The target is a YbjN domain-containing protein from Rothia: MGFFDSALAPAAALQPLTAERLQQALTRLEVNCDEEGGNLIAQFEQGYFFFLLMGKGQLLNIRGTWRGSLPADKLPAASAFAESWNREMVLPKTYPTVFEQDSQQLVIMMAETNYPTGAGLTDEQLDELLSTGISAGLNVFEALNQNLGEA

The starting design is a 67-residue minibinder: MELFLSGSGSSDALKEFLKAIDYYYESSDDDDEFFEFISDPKFQELFQKLLDKNFGEFREFLFSRRR

The two are predicted to dock like this:
Amino acid sequence: MGFFDSALAPAAALQPLTAERLQQALTRLEVNCDEEGGNLIAQFEQGYFFFLLMGKGQLLNIRGTWRGSLPADKLPAASAFAESWNREMVLPKTYPTVFEQDSQQLVIMMAETNYPTGAGLTDEQLDELLSTGISAGLNVFEALNQNLGEA
Amino acid sequence: MELFLSGSGSSDALKEFLKAIDYYYESSDDDDEFFEFISDPKFQELFQKLLDKNFGEFREFLFSRRR
Repeated sequence: MGFFDSALAPAAALQPLTAERLQQALTRLEVNCDEEGGNLIAQFEQGYFFFLLMGKGQLLNIRGTWRGSLPADKLPAASAFAESWNREMVLPKTYPTVFEQDSQQLVIMMAETNYPTGAGLTDEQLDELLSTGISAGLNVFEALNQNLGEA
Repeated sequence: MELFLSGSGSSDALKEFLKAIDYYYESSDDDDEFFEFISDPKFQELFQKLLDKNFGEFREFLFSRRR
């Protein structure tokens, strides 16, 4: 009766991912979040993350934005960085975008992770997805600071 | 979708699954197209199975190089 009986014990059941559960998980991870425009946002020194829950919990999008920026003539270097990262690493999907401000174009870097969460998650699985997505984004941002963040 | 996954039971399948999501996210013309892809119950259930099977190694596999 040993192992299979233990595996059937009600330790954790799959539950739908809701906005409330998302906030509770970020609190468990000691991630300080504010709410902005109805979405959770977490600020770090290297960048910030929005947590977007779509389709009644069918998709969790962790959208990271690097806090630094580059001049527009560095777009080829930013693109090469992102291409290399996406080729070599599983997470996150990294890409540059060009933002115009006061007649200047700046390059900013995005780091996104998408999880199809519609079959439900245990709390432990949710915590791991969040921790991994945040850490993956921070790793990109730290690499950007070290390799591209200085003129 | 099964055509893009190597099979069950390995961390390579989870990595390939996540890369397929990124491909469809990048290539989709609008949110409706992406959500139709992501909303397939078999696709959703496959992620949960892959996550459960690889739970103890999740961070290591996803931060490691593609080997």

The site spans target strands bearing Lys93 and Pro116, loops around Val90 and Gly118, and a helical face from Glu124 to Ala136. The binder's first two helices lie mainly against the strands, its third reaches the Gly118 loop, and its fourth follows the helical face.

All structures and binding effects described here are computed, and none is an experimental measurement. Each variant edits the current lead, initially the starting binder, and its edits are carried forward only if predicted binding improves.

## Ser39Thr

Ser39, in the binder's second helix, grazes target Gln58. Given Ser39Thr, the model expects improved binding, and the variant becomes the current lead. Threonine rests against Gln58, plausibly through its added methyl group, while binder Phe58 and Leu62 also gain contacts.

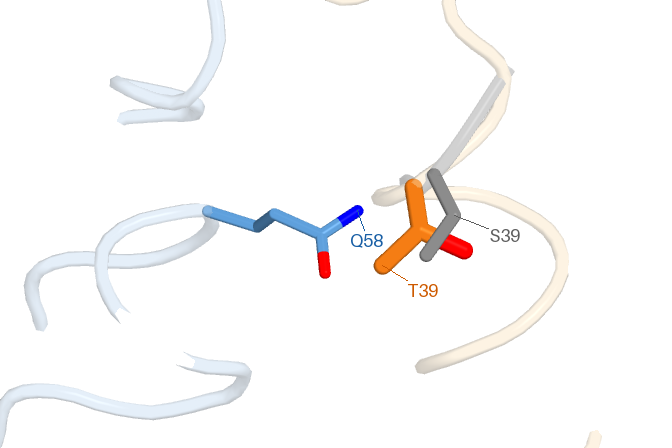
Ser39Thr beside target Gln58, with the old side chain gray, the new one orange and target residues blue. Throughout, dashed lines are the polar contacts of just the one model drawn; the description keeps to bonds found in a majority of the models.

## Asp22Gln

Asp22, in the first helix, lies against target Lys93. Once Asp22Gln is made, the predicted interaction is greatly undermined. Glutamine still meets Lys93, but binder Lys19 loses hydrogen bonds to the backbone of target Asn86 and Met89, a possible cause in this sequence context.

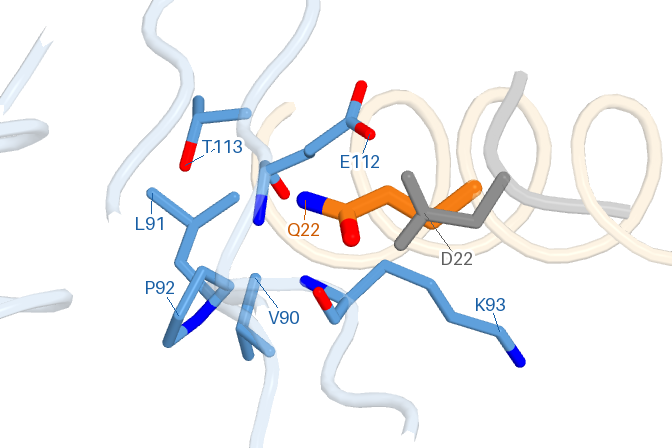
Asp22Gln with target Val90, Lys93 and Glu112.

## Asp52Tyr, Phe55Tyr and Phe58Met

Binder Asp52 skims target Gln125, binder Phe55 covers target Glu124, Gln125 and Glu128, and binder Phe58 meets target Tyr115, Glu128, Leu129 and Thr132. The predicted effect of Asp52Tyr, Phe55Tyr and Phe58Met is much weaker binding. Both tyrosines make only marginal contact, and methionine makes none that lasts. Lost aromatic packing may contribute, although the edits are not separated here.

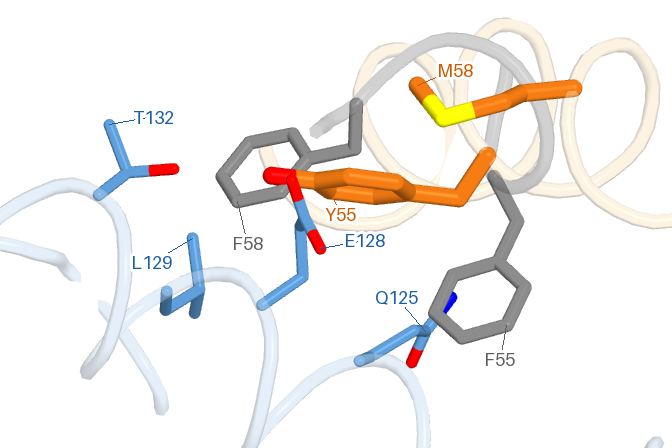
Phe58Met and Phe55Tyr near target Gln125, Glu128, Leu129 and Thr132, with the old binder laid onto the new pose.

## Arg59Leu

Arg59, in the fourth helix, lightly brushes target Glu128 and Thr132. Given Arg59Leu, the model expects diminished binding. Leucine settles on Thr132, while binder Leu62 loses target Ser135. This polar surface probably suits arginine better.

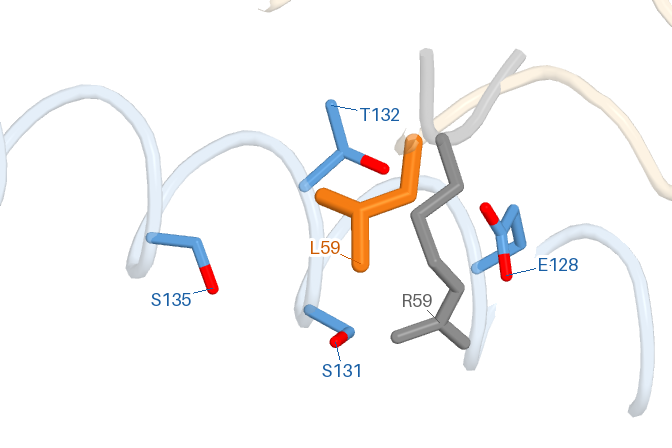
Arg59Leu with target Glu128, Ser131, Thr132 and Ser135.

## Gln48Gly

Gln48, in the third helix, contacts target Leu14 and Ala119 and hydrogen-bonds to target Gln125 and the Gly120 backbone. Once Gln48Gly is made, the modelled interaction is severely undermined. Glycine retains none of these contacts, the likely explanation, and may also loosen the helix.

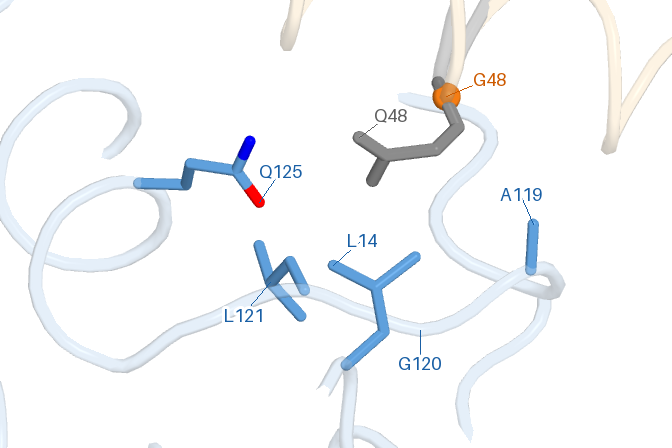
Gln48Gly with target Leu14, Ala119, Gly120 and Gln125.

## Leu51Val

Leu51, one turn further along, sits against target Gln125 and Leu129. The expected effect of Leu51Val is weaker binding. Valine keeps both partners, but binder Phe58 and Leu62 lose contacts even as others form elsewhere. The shorter, β-branched side chain may alter how the fourth helix sits.

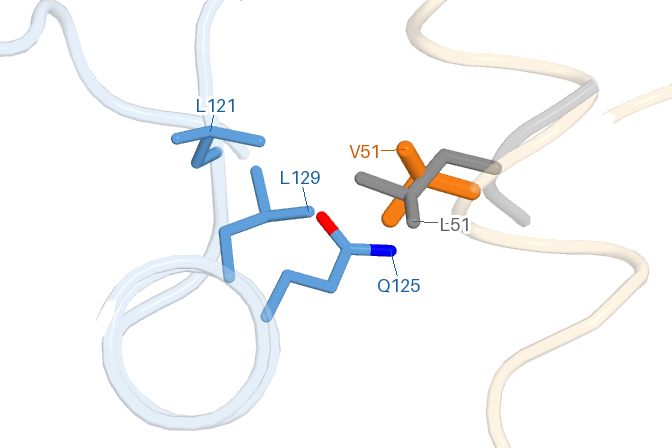
Leu51Val with target Leu121, Gln125 and Leu129.

## Ser27Gly

Ser27, in the loop after the first helix, has no lasting target contact. Given Ser27Gly, the model expects improved binding, and the edit joins the current lead. Glycine has no lasting partner either, so contacts do not explain the gain; greater backbone freedom is one possibility.

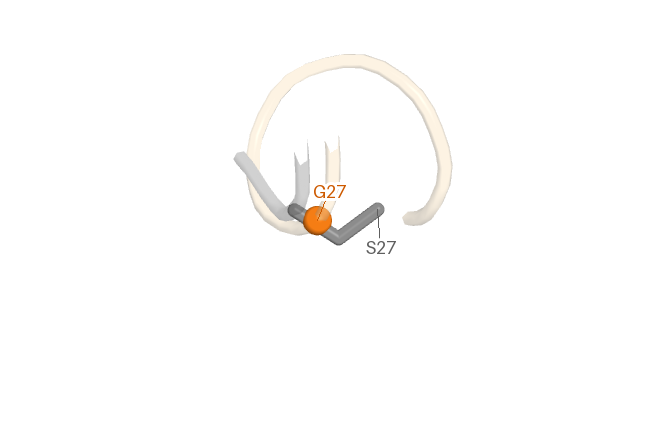
Ser27Gly, with no target residue near enough to draw.

## Gln44Trp

Gln44, in the third helix, rests on target Pro116 and hydrogen-bonds to the backbone of target Gln58, Gly118 and Ala119. Once Gln44Trp is made, the predicted interaction is greatly undermined. The variant cannot be placed reliably, so its contacts are unknown. A bulky indole probably can neither fit here nor reproduce the amide's hydrogen bonds.

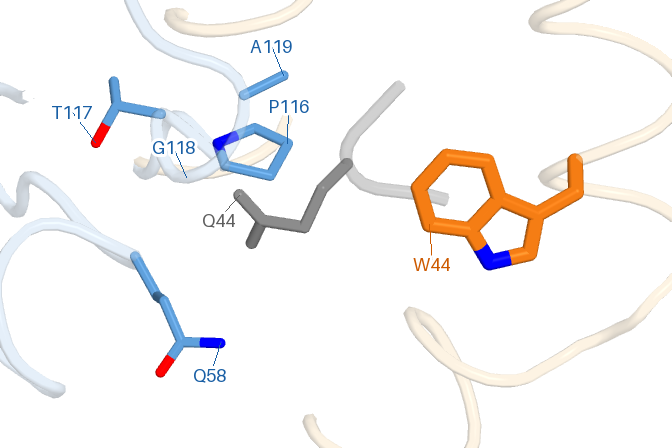
Gln44Trp laid onto the earlier pose, with target Gln58, Pro116, Gly118 and Ala119.

## Leu62Ile

Leu62, in the fourth helix, contacts target Thr132, Ser135 and Ala136. The computed effect of Leu62Ile is weaker binding. Isoleucine keeps Thr132 but trades the others for target Val90 and Leu91, and binder Phe58 loses target Tyr115. Shape therefore appears to matter as well as hydrophobicity.

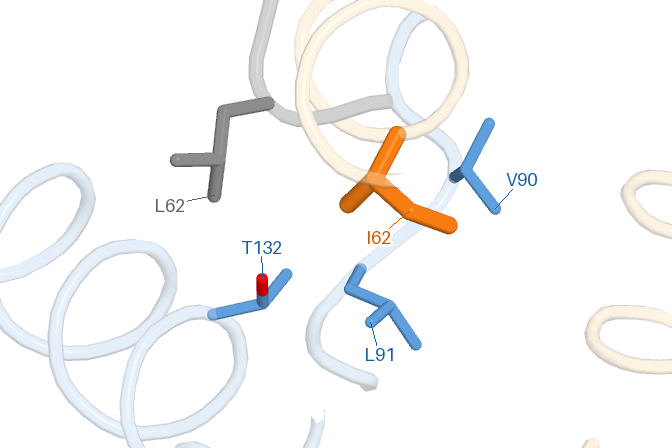
Leu62Ile with target Val90, Leu91 and Thr132, the old binder laid onto the new pose.

## Phe55Tyr

Phe55, in the loop before the fourth helix, lies across target Glu124, Gln125 and Glu128. Given Phe55Tyr alone, the model expects sharply diminished binding. Tyrosine keeps only Glu124, and binder Lys19 loses hydrogen bonds to the target backbone. The hydroxyl may hinder packing against the aliphatic portions of these polar side chains.

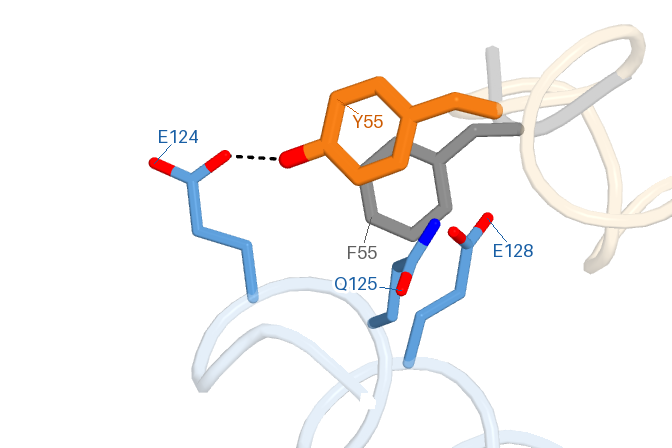
Phe55Tyr with target Glu124, Gln125 and Glu128.

## Phe55Thr

Phe55Thr removes the ring covering the same target patch. Once it is made, the modelled interaction is undermined. Threonine reaches only target Glu124, and new hydrogen bonds from the binder backbone to target Glu128 apparently do not repay the lost packing.

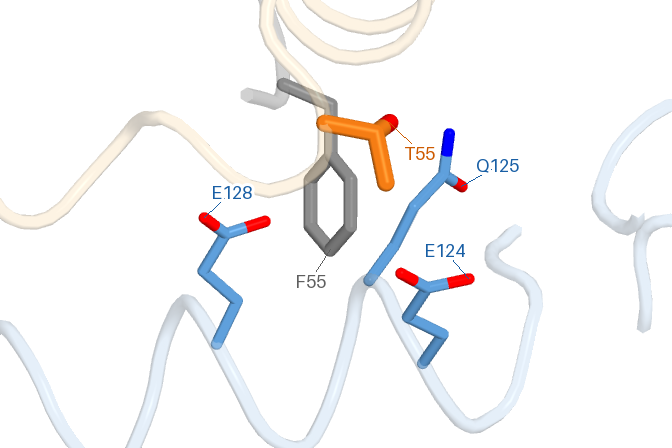
Phe55Thr with target Glu124, Gln125 and Glu128.

## Leu62Asn

Leu62Asn puts an amide where leucine meets target Thr132, Ser135 and Ala136. Its predicted effect is weaker binding. Asparagine merely brushes target Met89, suggesting that the lost apolar packing outweighs contacts gained elsewhere.

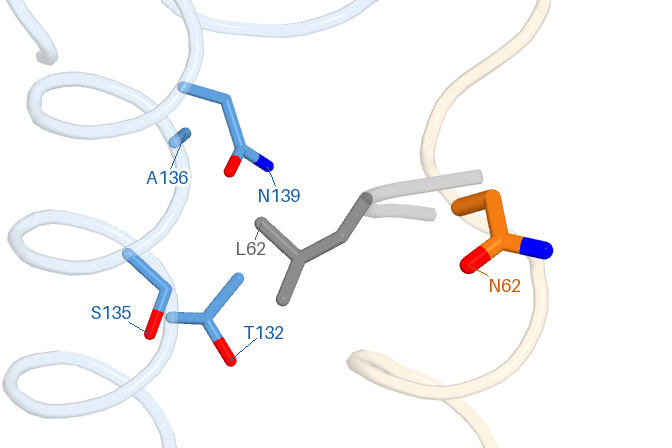
Leu62Asn with target Thr132, Ser135, Ala136 and Asn139.

## Tyr23Asp, Phe35Met and Arg59Lys

Binder Tyr23 has no stable target partner, binder Phe35 covers target Met54 and Gly55, and binder Arg59 now forms a salt bridge with target Glu128. Given Tyr23Asp, Phe35Met and Arg59Lys, the model expects greatly diminished binding. Methionine contacts target Met54 and Leu59, while lysine hydrogen-bonds to target Ser131. Losing the salt bridge may matter, but no single edit can be blamed.

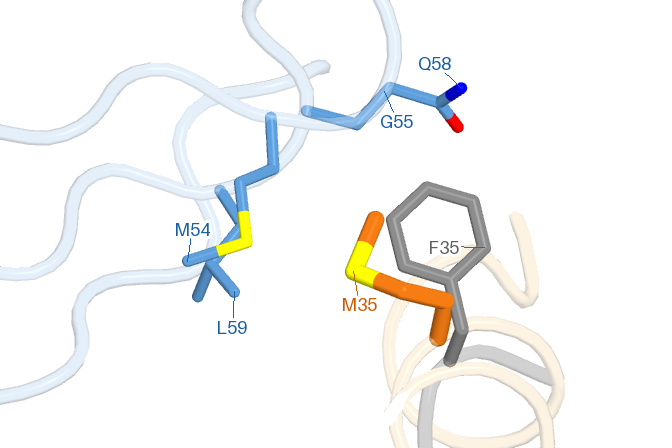
Phe35Met with target Met54, Gly55, Gln58 and Leu59.

## Asp22Gln, Ser28Gly and Phe55Leu

Binder Asp22 touches target Lys93, binder Ser28 has no persistent contact, and binder Phe55 covers target Glu124, Gln125 and Glu128. Once Asp22Gln, Ser28Gly and Phe55Leu are made, the predicted interaction is strengthened, and all three enter the current lead.

Glutamine hydrogen-bonds to the backbone of target Asn86, Met89 and Val90, replacing binder Lys19 at the first two. The glycine backbone bonds to target Tyr95, and leucine retains phenylalanine's partners. Because Asp22Gln alone fares much worse in an earlier lead, its value seems to depend on context, perhaps on a more flexible loop. The gain belongs to the combination.

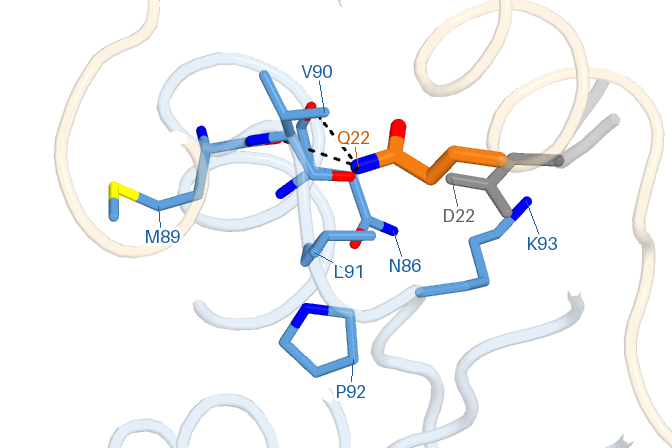
Asp22Gln with target Asn86, Met89, Val90 and Lys93.

## Arg59Leu in a new background

In the current lead, Arg59 hydrogen-bonds to target Ser131 and Ser135. The expected effect of Arg59Leu is weaker binding. Leucine again rests on target Thr132, and binder Leu62 loses target Ser135 and Ala136. The missing polar group and disturbed packing probably both contribute.

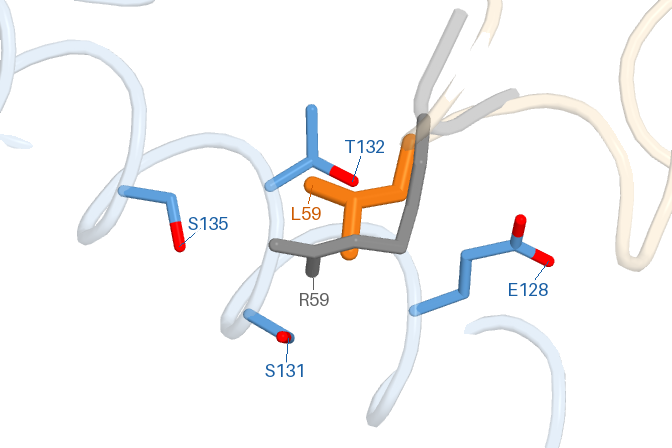
Arg59Leu with target Glu128, Ser131, Thr132 and Ser135.

## Asp30Leu, Arg59Lys and Phe63Leu

Binder Asp30 has no lasting contact, binder Arg59 bonds to target Ser131 and Ser135, and binder Phe63 grazes target Met89 and Asn139. Given Asp30Leu, Arg59Lys and Phe63Leu, the model expects greatly diminished binding. Binder Leu30 remains unengaged, lysine pairs with target Glu128, and binder Leu63 meets target Thr132, Ser135 and Ala136. Hydrogen bonds lost at binder positions 22 and 59 may outweigh these gains, though the individual effects are unresolved.

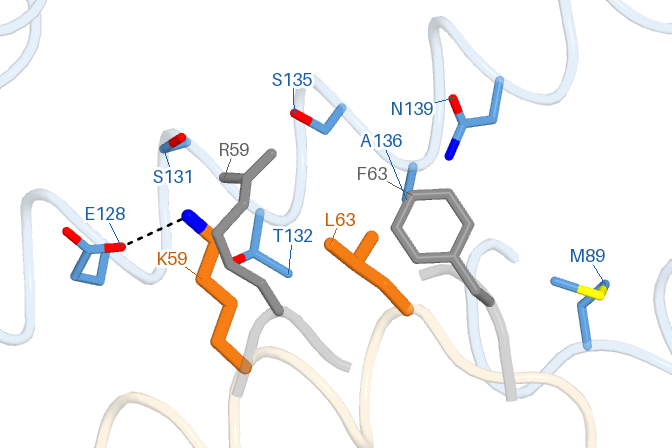
Arg59Lys and Phe63Leu with target Glu128, Ser131, Thr132, Ser135 and Ala136.

## The resulting design

The best design carries Asp22Gln, Ser27Gly, Ser28Gly, Ser39Thr and Phe55Leu. It is predicted to bind far better than the start, with a confidently modelled interface.

Its sequence is: MELFLSGSGSSDALKEFLKAIQYYYEGGDDDDEFFEFITDPKFQELFQKLLDKNLGEFREFLFSRRR

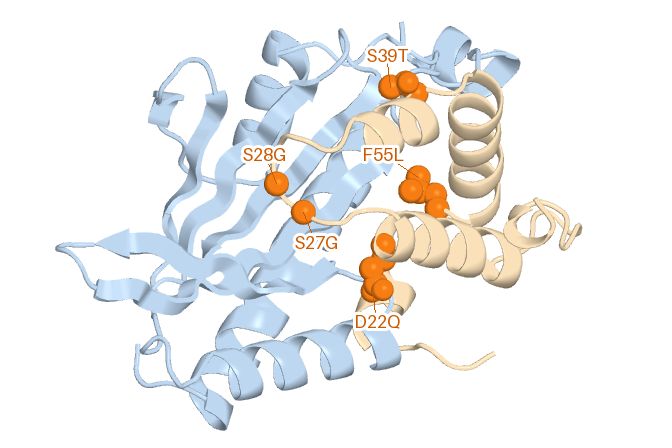
The final complex, with the target pale blue, the binder pale orange and side chains that differ from the start as orange spheres.

The predictions favor glutamines at binder positions 44 and 48, whose amides bond to the target backbone around Gly118 to Gly120. Along the target's helical face they favor apolar binder side chains: leucine at 51 and 62, leucine or phenylalanine at 55 and, less certainly, phenylalanine at 58. Arginine at 59 supplies polar contacts beside them. Elsewhere in the binder, Thr39 and Gly27 each help as single edits, whereas Gln22 and Gly28 are supported only together with Leu55.

The predictions disfavor a bulky ring at binder position 44, loss of the side chain at 48, β-branching at 51 or 62, hydroxyl groups at 55, leucine at 59 and a polar amide at 62.